A minibinder against a Pseudomonas DUF4387 domain-containing protein

The starting design was a 91-residue minibinder that sat with one strand and two helices against its target, a DUF4387 domain-containing protein from Pseudomonas. The structures and effects described here are computed predictions, plausible but never checked by experiment.

Target sequence: MTQLSELCSLIRSKNAGPFMLTFDLMFTSAEHYQRARRTQPITRELIARIYRQKEEDITLVYHDEAQAIKISFPRPVFQGELNDSDCYGGQQYVPLMSIMVAE

Starting binder sequence: SRRYFEVASSPGEVSLPFVIVLSRRIEQLLNAGTSAEKVAEVFAFDVDEDLEDVAERLERAIEAAKEYRSPEAKRAVKVLERLLAAWRASQ

A model of the two together, with the target as the first chain:
């Protein structure tokens, strides 16, 4: 078992317009990407639990050519609203870093 | 190799760490003889919508990366310029 952040060369989150939050996970190698592709540590169900979203609202892409994963869903708090502790969406990736990836 | 964990910029802004990391994959694909159109889809990975003007987006990323003098940024520029040339030739 290895933490997801240890297999990635980049993890980021960003706003995709005012209503969507997007996450990009870029892997360090083809081997690390294929490990994540095979073991599927990231699922719509898991993301729905972590971010309190409906599975149907989650776009999850394992992109073989980019050796990357993209996750998108509606932002739970609009940018600039009272409860928006991260108005740029950048720090929302932290819960993803410690997801465990099987061999 | 350097790993990046970053606060995202505003939508549409060029992220240099992302461009550097993505350019490494783009270079591998170009060296393998992958068509410019398929490689452009990898570059479009950063955009949440259909890429309407690949050349314009590449030019913006190249221009932004040229503002940096690091070896990684310089390599990314060369790779993106190579993709841009291949894309234009395929039009």
């Amino acid at each position: 078992m290895t933490q997801l952040s240890e297999l990635c060369s980049l993890i980021r989150s960003k706003n995709a317009g005012p209503f969507m939050l997007t996450f990009d996970l870029m892997f360090t190698s083809a081997e690390h990407y294929q490990r994540a592709r095979r073991t599927q540590p990231i699922t719509r169900e898991l993301i729905a639990r972590i971010y309190r979203q409906k599975e149907e609202d989650i776009t999850l892409v394992y992109h073989d050519e980019a050796q990357a994963i993209k996750i998108s869903f509606p932002r739970p708090v609009f940018q600039g609203e009272l409860n928006d502790s991260d108005c740029y969406g950048g720090q929302q990736y932290v819960p993803l870093m410690s997801i465990m990836v099987a061999e | 190799s350097r790993r990046y964990f970053e606060v995202a910029s505003s939508p549409g802004e060029v992220s240099l760490p992302f461009v550097i990391v993505l350019s490494r994959r783009i270079e591998q694909l170009l060296n393998a003889g992958t068509s410019a159109e398929k490689v452009a889809e990898v570059f479009a990975f950063d955009v949440d919508e259909d890429l309407e003007d690949v050349a314009e987006r590449l030019e913006r990323a190249i221009e932004a990366a040229k503002e940096y003098r690091s070896p990684e940024a310089k390599r990314a520029v060369k790779v993106l310029e190579r993709l841009l040339a291949a894309w234009r030739a395929s039009q």

The binder's first strand paired with a target strand, through backbone hydrogen bonds from Tyr4, Glu6 and Ala8 to the target's Ser9, Ile11 and Ser13. Its first helix laid Phe18, Val21 and Leu22 over target Met26, and its second brought Val42 and Phe45 against target Ala66. Nearby, binder Asp46 and Asp48 met a basic patch formed by the target's Arg12, Lys14 and Lys70. Each trial mutated the working design, meaning the best binder up to that point.

1. Applied to the starting binder, tyrosine 4 to tryptophan, phenylalanine 5 to leucine and glutamine 28 to tryptophan were predicted to be highly detrimental to binding. Binder Tyr4 had rested on target Leu10, Phe5 had nestled among target Ser5, Ile11, Tyr93 and Met97, and Gln28 had only grazed target Gln67. The variant could not be placed reliably and was dropped. Leucine may have filled the largely hydrophobic site less well than a ring, but no single mutation could be blamed.

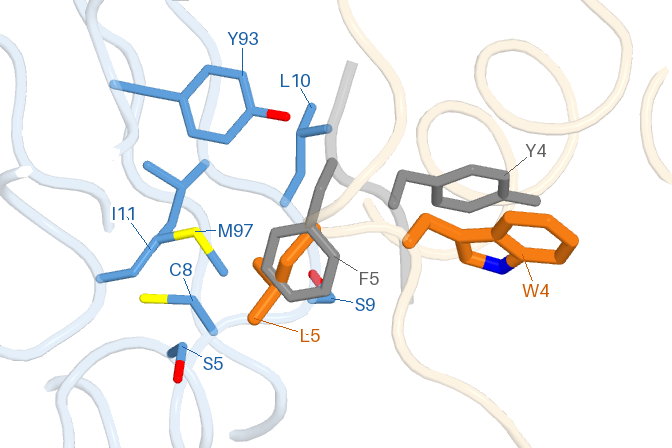
Phenylalanine 5 to leucine and tyrosine 4 to tryptophan near target Leu10, Ile11, Tyr93 and Met97, with old side chains gray, new ones orange and target residues blue. Throughout, dashed lines are the polar contacts of just the one model drawn; some don't hold up in repeat predictions, and the text doesn't count them.

2. The short version for glutamate 6 to glutamine, arginine 25 to isoleucine and phenylalanine 45 to tryptophan: likely much worse binding. Binder Glu6 had lain against target Arg12, Arg25 had hydrogen-bonded to the backbone of target Glu65, and Phe45 had sat among target Asp24, His63, Ala66, Ala68 and Lys70. No dependable arrangement emerged. Isoleucine cannot make arginine's side-chain hydrogen bond, and tryptophan may have been too bulky, so either could have contributed.

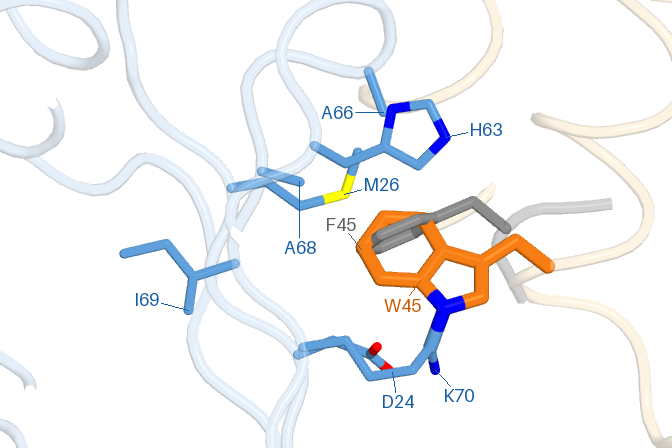
Phenylalanine 45 to tryptophan among target Asp24, His63, Ala66, Ala68 and Lys70.

3. What glutamate 6 to alanine, serine 9 to leucine and aspartate 48 to proline did, basically, was reduce predicted binding. Binder Ser9 had no lasting partner, but Glu6 had touched target Arg12 and Asp48 had formed a salt bridge with target Lys70. Stripping acids from beside a basic patch was a plausible cost, although the variant's position was too uncertain to confirm it.

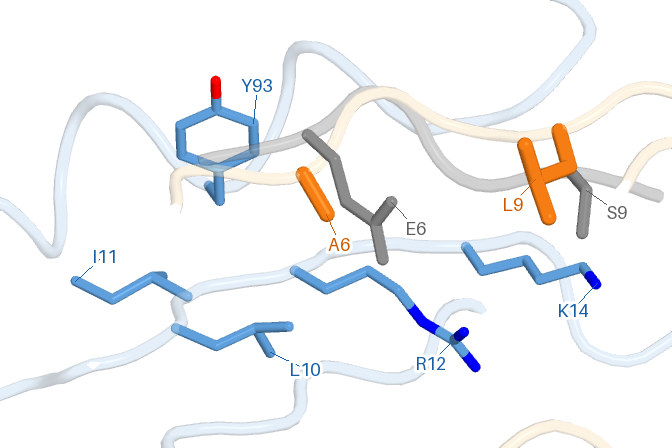
Glutamate 6 to alanine and serine 9 to leucine near target Ile11, Arg12 and Lys14.

4. Next to the working design, the variant with arginine 3 to leucine, proline 11 to glutamine and phenylalanine 45 to lysine was predicted to bind far worse. Binder Arg3 had hydrogen-bonded to the backbone of target Ser5 and Glu6, while Pro11 had only brushed target Asn15 and Gly17. The new contacts could not be read with confidence. Leucine would forfeit those hydrogen bonds, and lysine would put a positive charge where a ring had met target Lys70, both plausible liabilities.

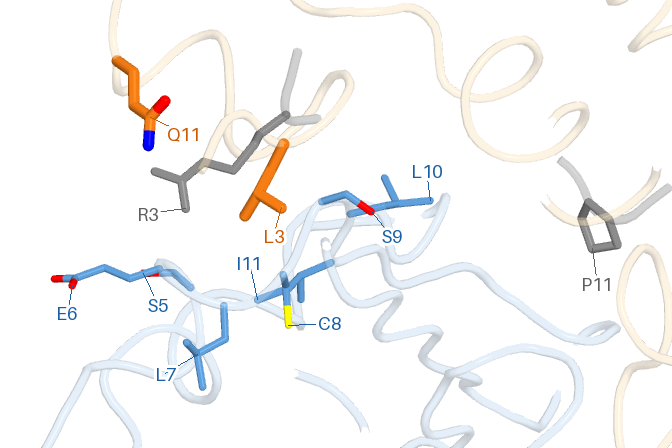
Arginine 3 to leucine and proline 11 to glutamine, with target Ser5 through Ile11.

5. Leucine 29 to histidine, phenylalanine 45 to serine and aspartate 48 to tryptophan were predicted to be very damaging to binding. Binder Leu29 had scarcely reached target Glu65, so the likelier costs were the missing ring at 45 and the missing acid at 48, both of which had engaged target Lys70. Without a trustworthy complex, that remained an inference. The starting binder was still the working design.

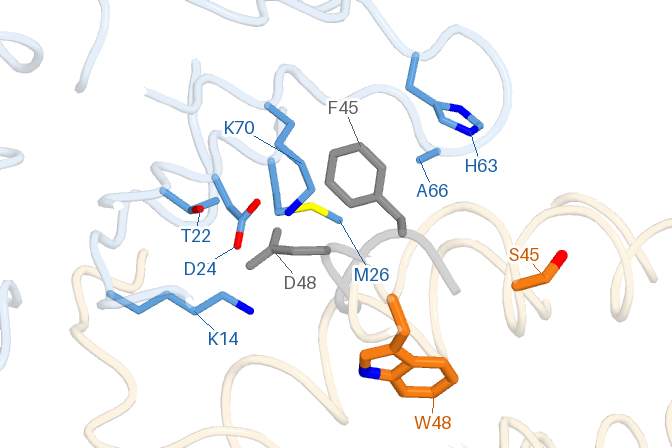
Phenylalanine 45 to serine and aspartate 48 to tryptophan, overlaid on the earlier design's pose, near target Lys14, Asp24, His63 and Lys70.

6. In short, valine 47 to phenylalanine likely meant much better binding. Neither side chain at this position in the binder's second helix kept in contact with the target. Around it, binder Phe45 gained target Val61 and lost Ala68, and binder Asp48 settled against target Lys70. Binder Leu22 eased off target Met26, and Asp46 lost its salt bridge to target Lys14. The larger residue may have adjusted how the helix sat, though these mixed changes did not explain so large a gain. Phe47 was carried forward.

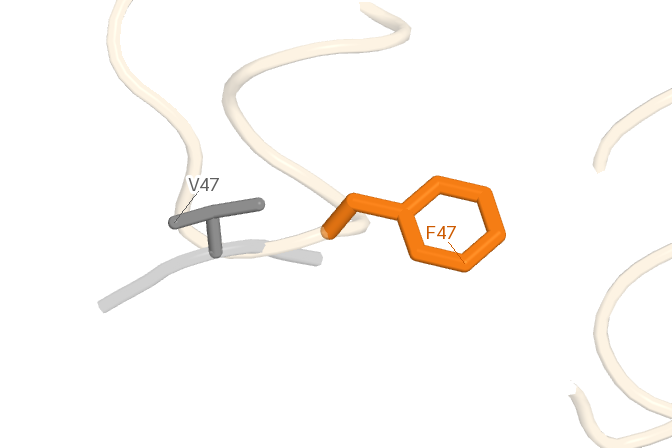
Valine 47 to phenylalanine, with no target residue close enough to be drawn.

7. The basic effect of glutamate 6 to aspartate, serine 9 to threonine and phenylalanine 45 to tyrosine was to cut predicted binding sharply. These conservative substitutions left no credible placement on the target and were discarded. A shorter acid might have reached target Arg12 poorly, and aspartate is less suited to a strand. The added hydroxyl at binder position 45 might also have fitted badly among target Val61, His63, Ala66 and Lys70.

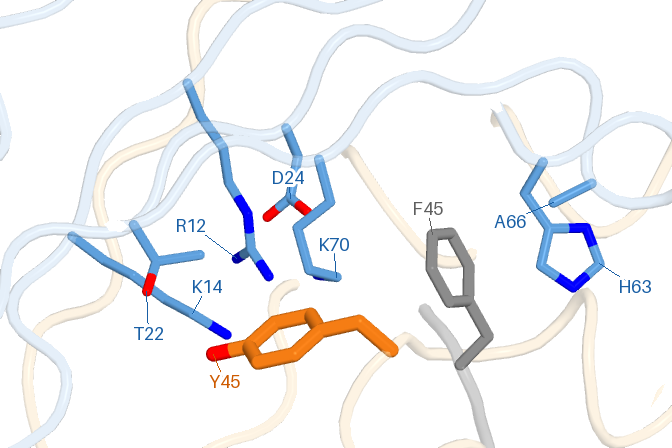
Phenylalanine 45 to tyrosine, overlaid on the earlier design's pose, near target Asp24, His63, Ala66 and Lys70.

8. Compared with the working design, the leucine 22 to alanine variant was expected to bind better. By now Leu22, on the binder's first helix, only skimmed target Met26, and alanine did the same. Elsewhere, binder Glu6 lost its backbone hydrogen bond to target Ile11, so the contacts offered no explanation for the improvement. Ala22 joined Phe47 in the working design.

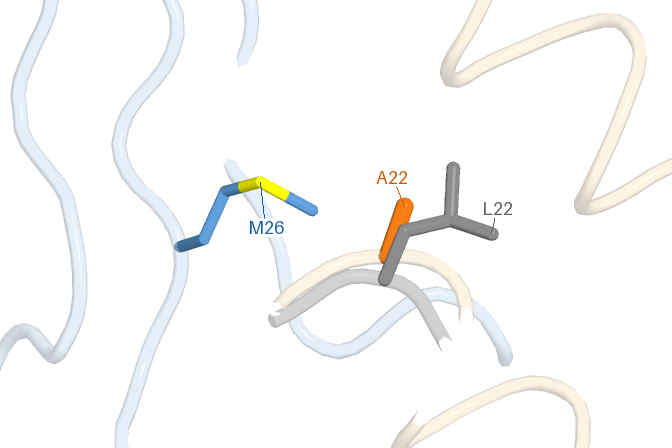
Leucine 22 to alanine beside target Met26.

9. Applied to this binder, arginine 25 to leucine was predicted to be strongly detrimental to binding. Binder Arg25 had reached from the first helix to hydrogen-bond with the backbone of target Glu65, lying along target Ala66 and Gln67. With leucine, no well-defined complex was found. This time the loss belonged to one mutation, probably because a shorter, nonpolar side chain could neither span that distance nor donate a hydrogen bond. Arg25 stayed.

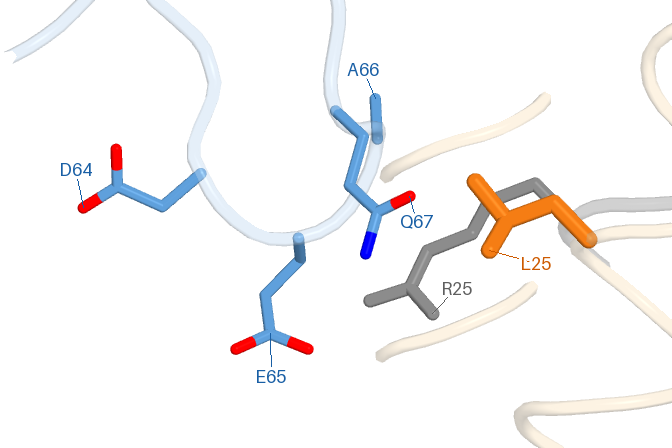
Arginine 25 to leucine, overlaid on the earlier design's pose, beside target Asp64, Glu65, Ala66 and Gln67.

10. The short version for valine 7 to asparagine, proline 11 to alanine and aspartate 46 to isoleucine: likely better binding. Binder Val7 no longer had a consistent partner, whereas Asn7 hydrogen-bonded to target Ser13 and the backbone of target Gly90. Binder Asp46 had kept only glancing contacts, whereas Ile46 pressed against target Met26 and Ala66. Neither residue at binder position 11 engaged the target steadily. Binder Glu6 also regained its backbone bond to target Ile11, while Phe18 lost target Asp24 and Met26. An amide facing polar groups and a hydrocarbon facing a nonpolar patch both made chemical sense, but their contributions could not be separated. All three mutations were kept.

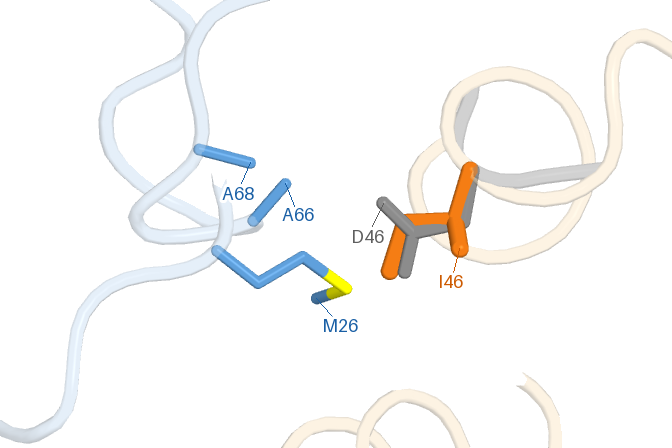
Aspartate 46 to isoleucine near target Met26, Ala66 and Ala68.

11. What phenylalanine 5 to tyrosine did, essentially, was leave predicted binding as it was. The ring kept its place among target Ser5, Ile11, Tyr93 and Met97, and the new hydroxyl bonded to the backbone of Ser5. Meanwhile binder Arg3 lost its own bond to that backbone and its contact with target Cys8, so gain and loss may have cancelled. The working design retained Phe5.

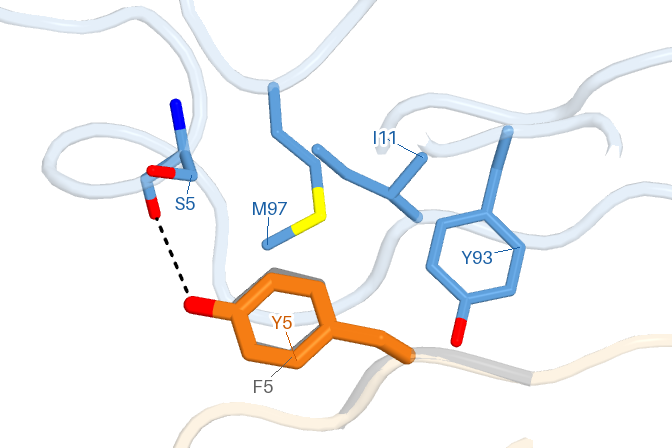
Phenylalanine 5 to tyrosine among target Ser5, Ile11, Tyr93 and Met97.

12. Next to the working design, the serine 9 to glycine variant was predicted to bind about equally well. Serine in this binder loop had only brushed target Asn15, while glycine, perhaps through its greater flexibility, made a backbone hydrogen bond to it. However, the backbone of binder Glu13 lost its bond to target Arg12. The mutation was not adopted.

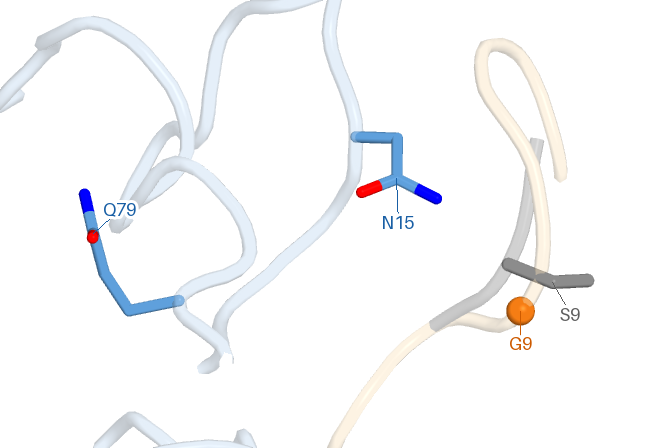
Serine 9 to glycine near target Asn15 and Gln79.

13. On its own, phenylalanine 45 to tyrosine was predicted to be detrimental to binding. The ring still met target His63, Ala66 and Lys70, but lost Val61, and binder Glu41 lost a hydrogen bond to target His63. The hydroxyl probably suited the nonpolar surface of Val61 poorly and shifted the ring. That suggested tyrosine had contributed to the larger loss in trial 7, although the background differed. Phe45 stayed.

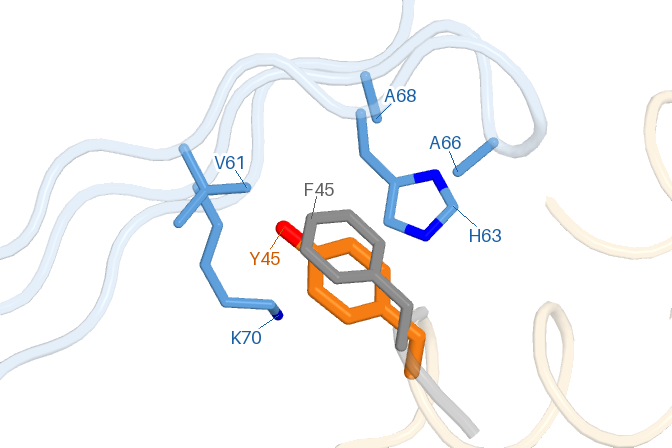
Phenylalanine 45 to tyrosine among target Val61, His63, Ala66, Ala68 and Lys70.

14. In brief, alanine 22 to leucine likely made no real difference to binding. The restored leucine leaned on target Met26 and binder Asp48 lay against target Lys70, but binder Ile46 lost target Ala66 and Glu41 lost its bond to target His63. Alanine's advantage in trial 8 therefore seemed to depend on the surrounding sequence, which had since changed. Ala22 remained in the working design.

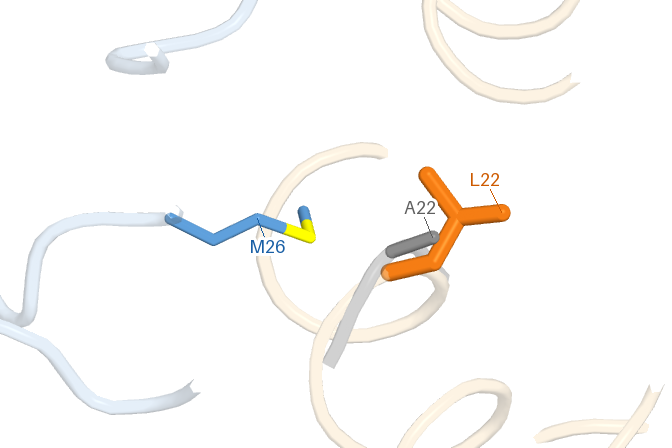
Alanine 22 to leucine beside target Met26.

15. Isoleucine 46 to methionine basically left modelled binding where it stood. Methionine covered target Met26 and Ala66 as isoleucine had, suggesting that this patch accepted either hydrophobic shape. Binder Tyr4 and Phe18 picked up target Leu10 and Met26 respectively, while target Arg12 lost its salt bridge with binder Glu6 and its bond to the backbone of binder Glu13. Ile46 was retained.

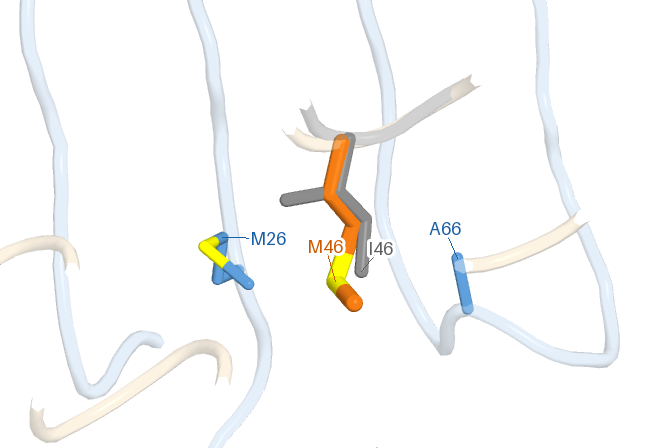
Isoleucine 46 to methionine beside target Met26 and Ala66.

16. Against the working design, the variant with phenylalanine 5 to tyrosine, glutamate 72 to aspartate and valine 79 to alanine was expected to bind about as well. As in trial 11, binder Tyr5 bonded to the backbone of target Ser5 while Arg3 let go of it. Binder Glu41 also lost its bond to target His63. Positions 72 and 79, on the binder's fourth helix, had no sustained contact with the target before or after. None of these mutations was carried forward.

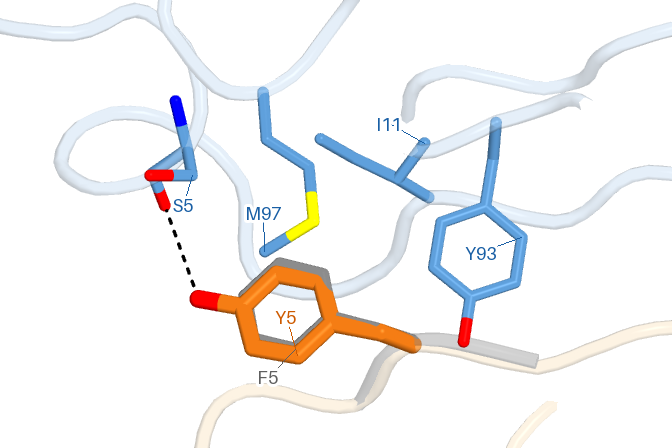
Phenylalanine 5 to tyrosine with target Ser5, Ile11, Tyr93 and Met97.

The best design overall came from trial 10 and differed from the start by Asn7, Ala11, Ala22, Ile46 and Phe47. It was predicted to bind far better than the starting binder, with a confidently modelled interface.

Final binder sequence: SRRYFENASSAGEVSLPFVIVASRRIEQLLNAGTSAEKVAEVFAFIFDEDLEDVAERLERAIEAAKEYRSPEAKRAVKVLERLLAAWRASQ

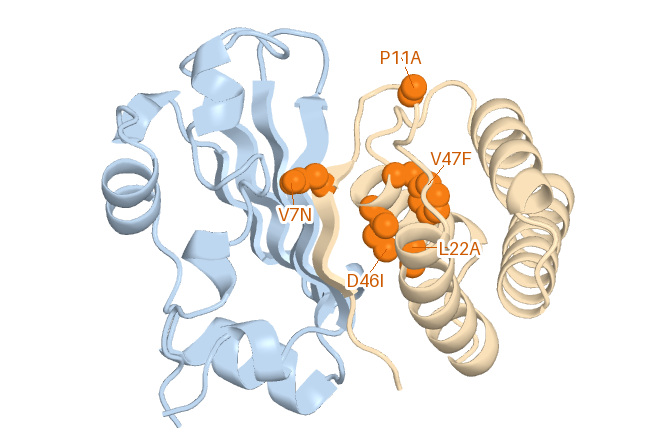
The whole final complex, with the target pale blue, the binder pale orange and side chains that differ from the start as orange spheres.

For this target, the predictions favored a binder strand paired along target Ser9 to Ser13. It carried phenylalanine or tyrosine at position 5 against target Ile11, Tyr93 and Met97, and glutamate at 6 beside target Arg12. Asparagine at 7 bonded to target Ser13 and Gly90, though neither 6 nor 7 was tested alone. On the binder's helices, they favored arginine at 25 reaching the backbone of target Glu65, phenylalanine at 45 among target Val61, His63, Ala66 and Lys70, and isoleucine or methionine at 46 over target Met26. Binder Asp48 complemented target Lys14 and Lys70, and phenylalanine at 47 helped greatly, apparently indirectly. Position 22 ultimately accepted alanine or leucine.

The predictions argued most directly against leucine at binder position 25 and even an added hydroxyl at 45. Every variant that replaced Phe45, Glu6 or Asp48 was predicted to bind worse, although the two acids were only ever changed alongside other residues.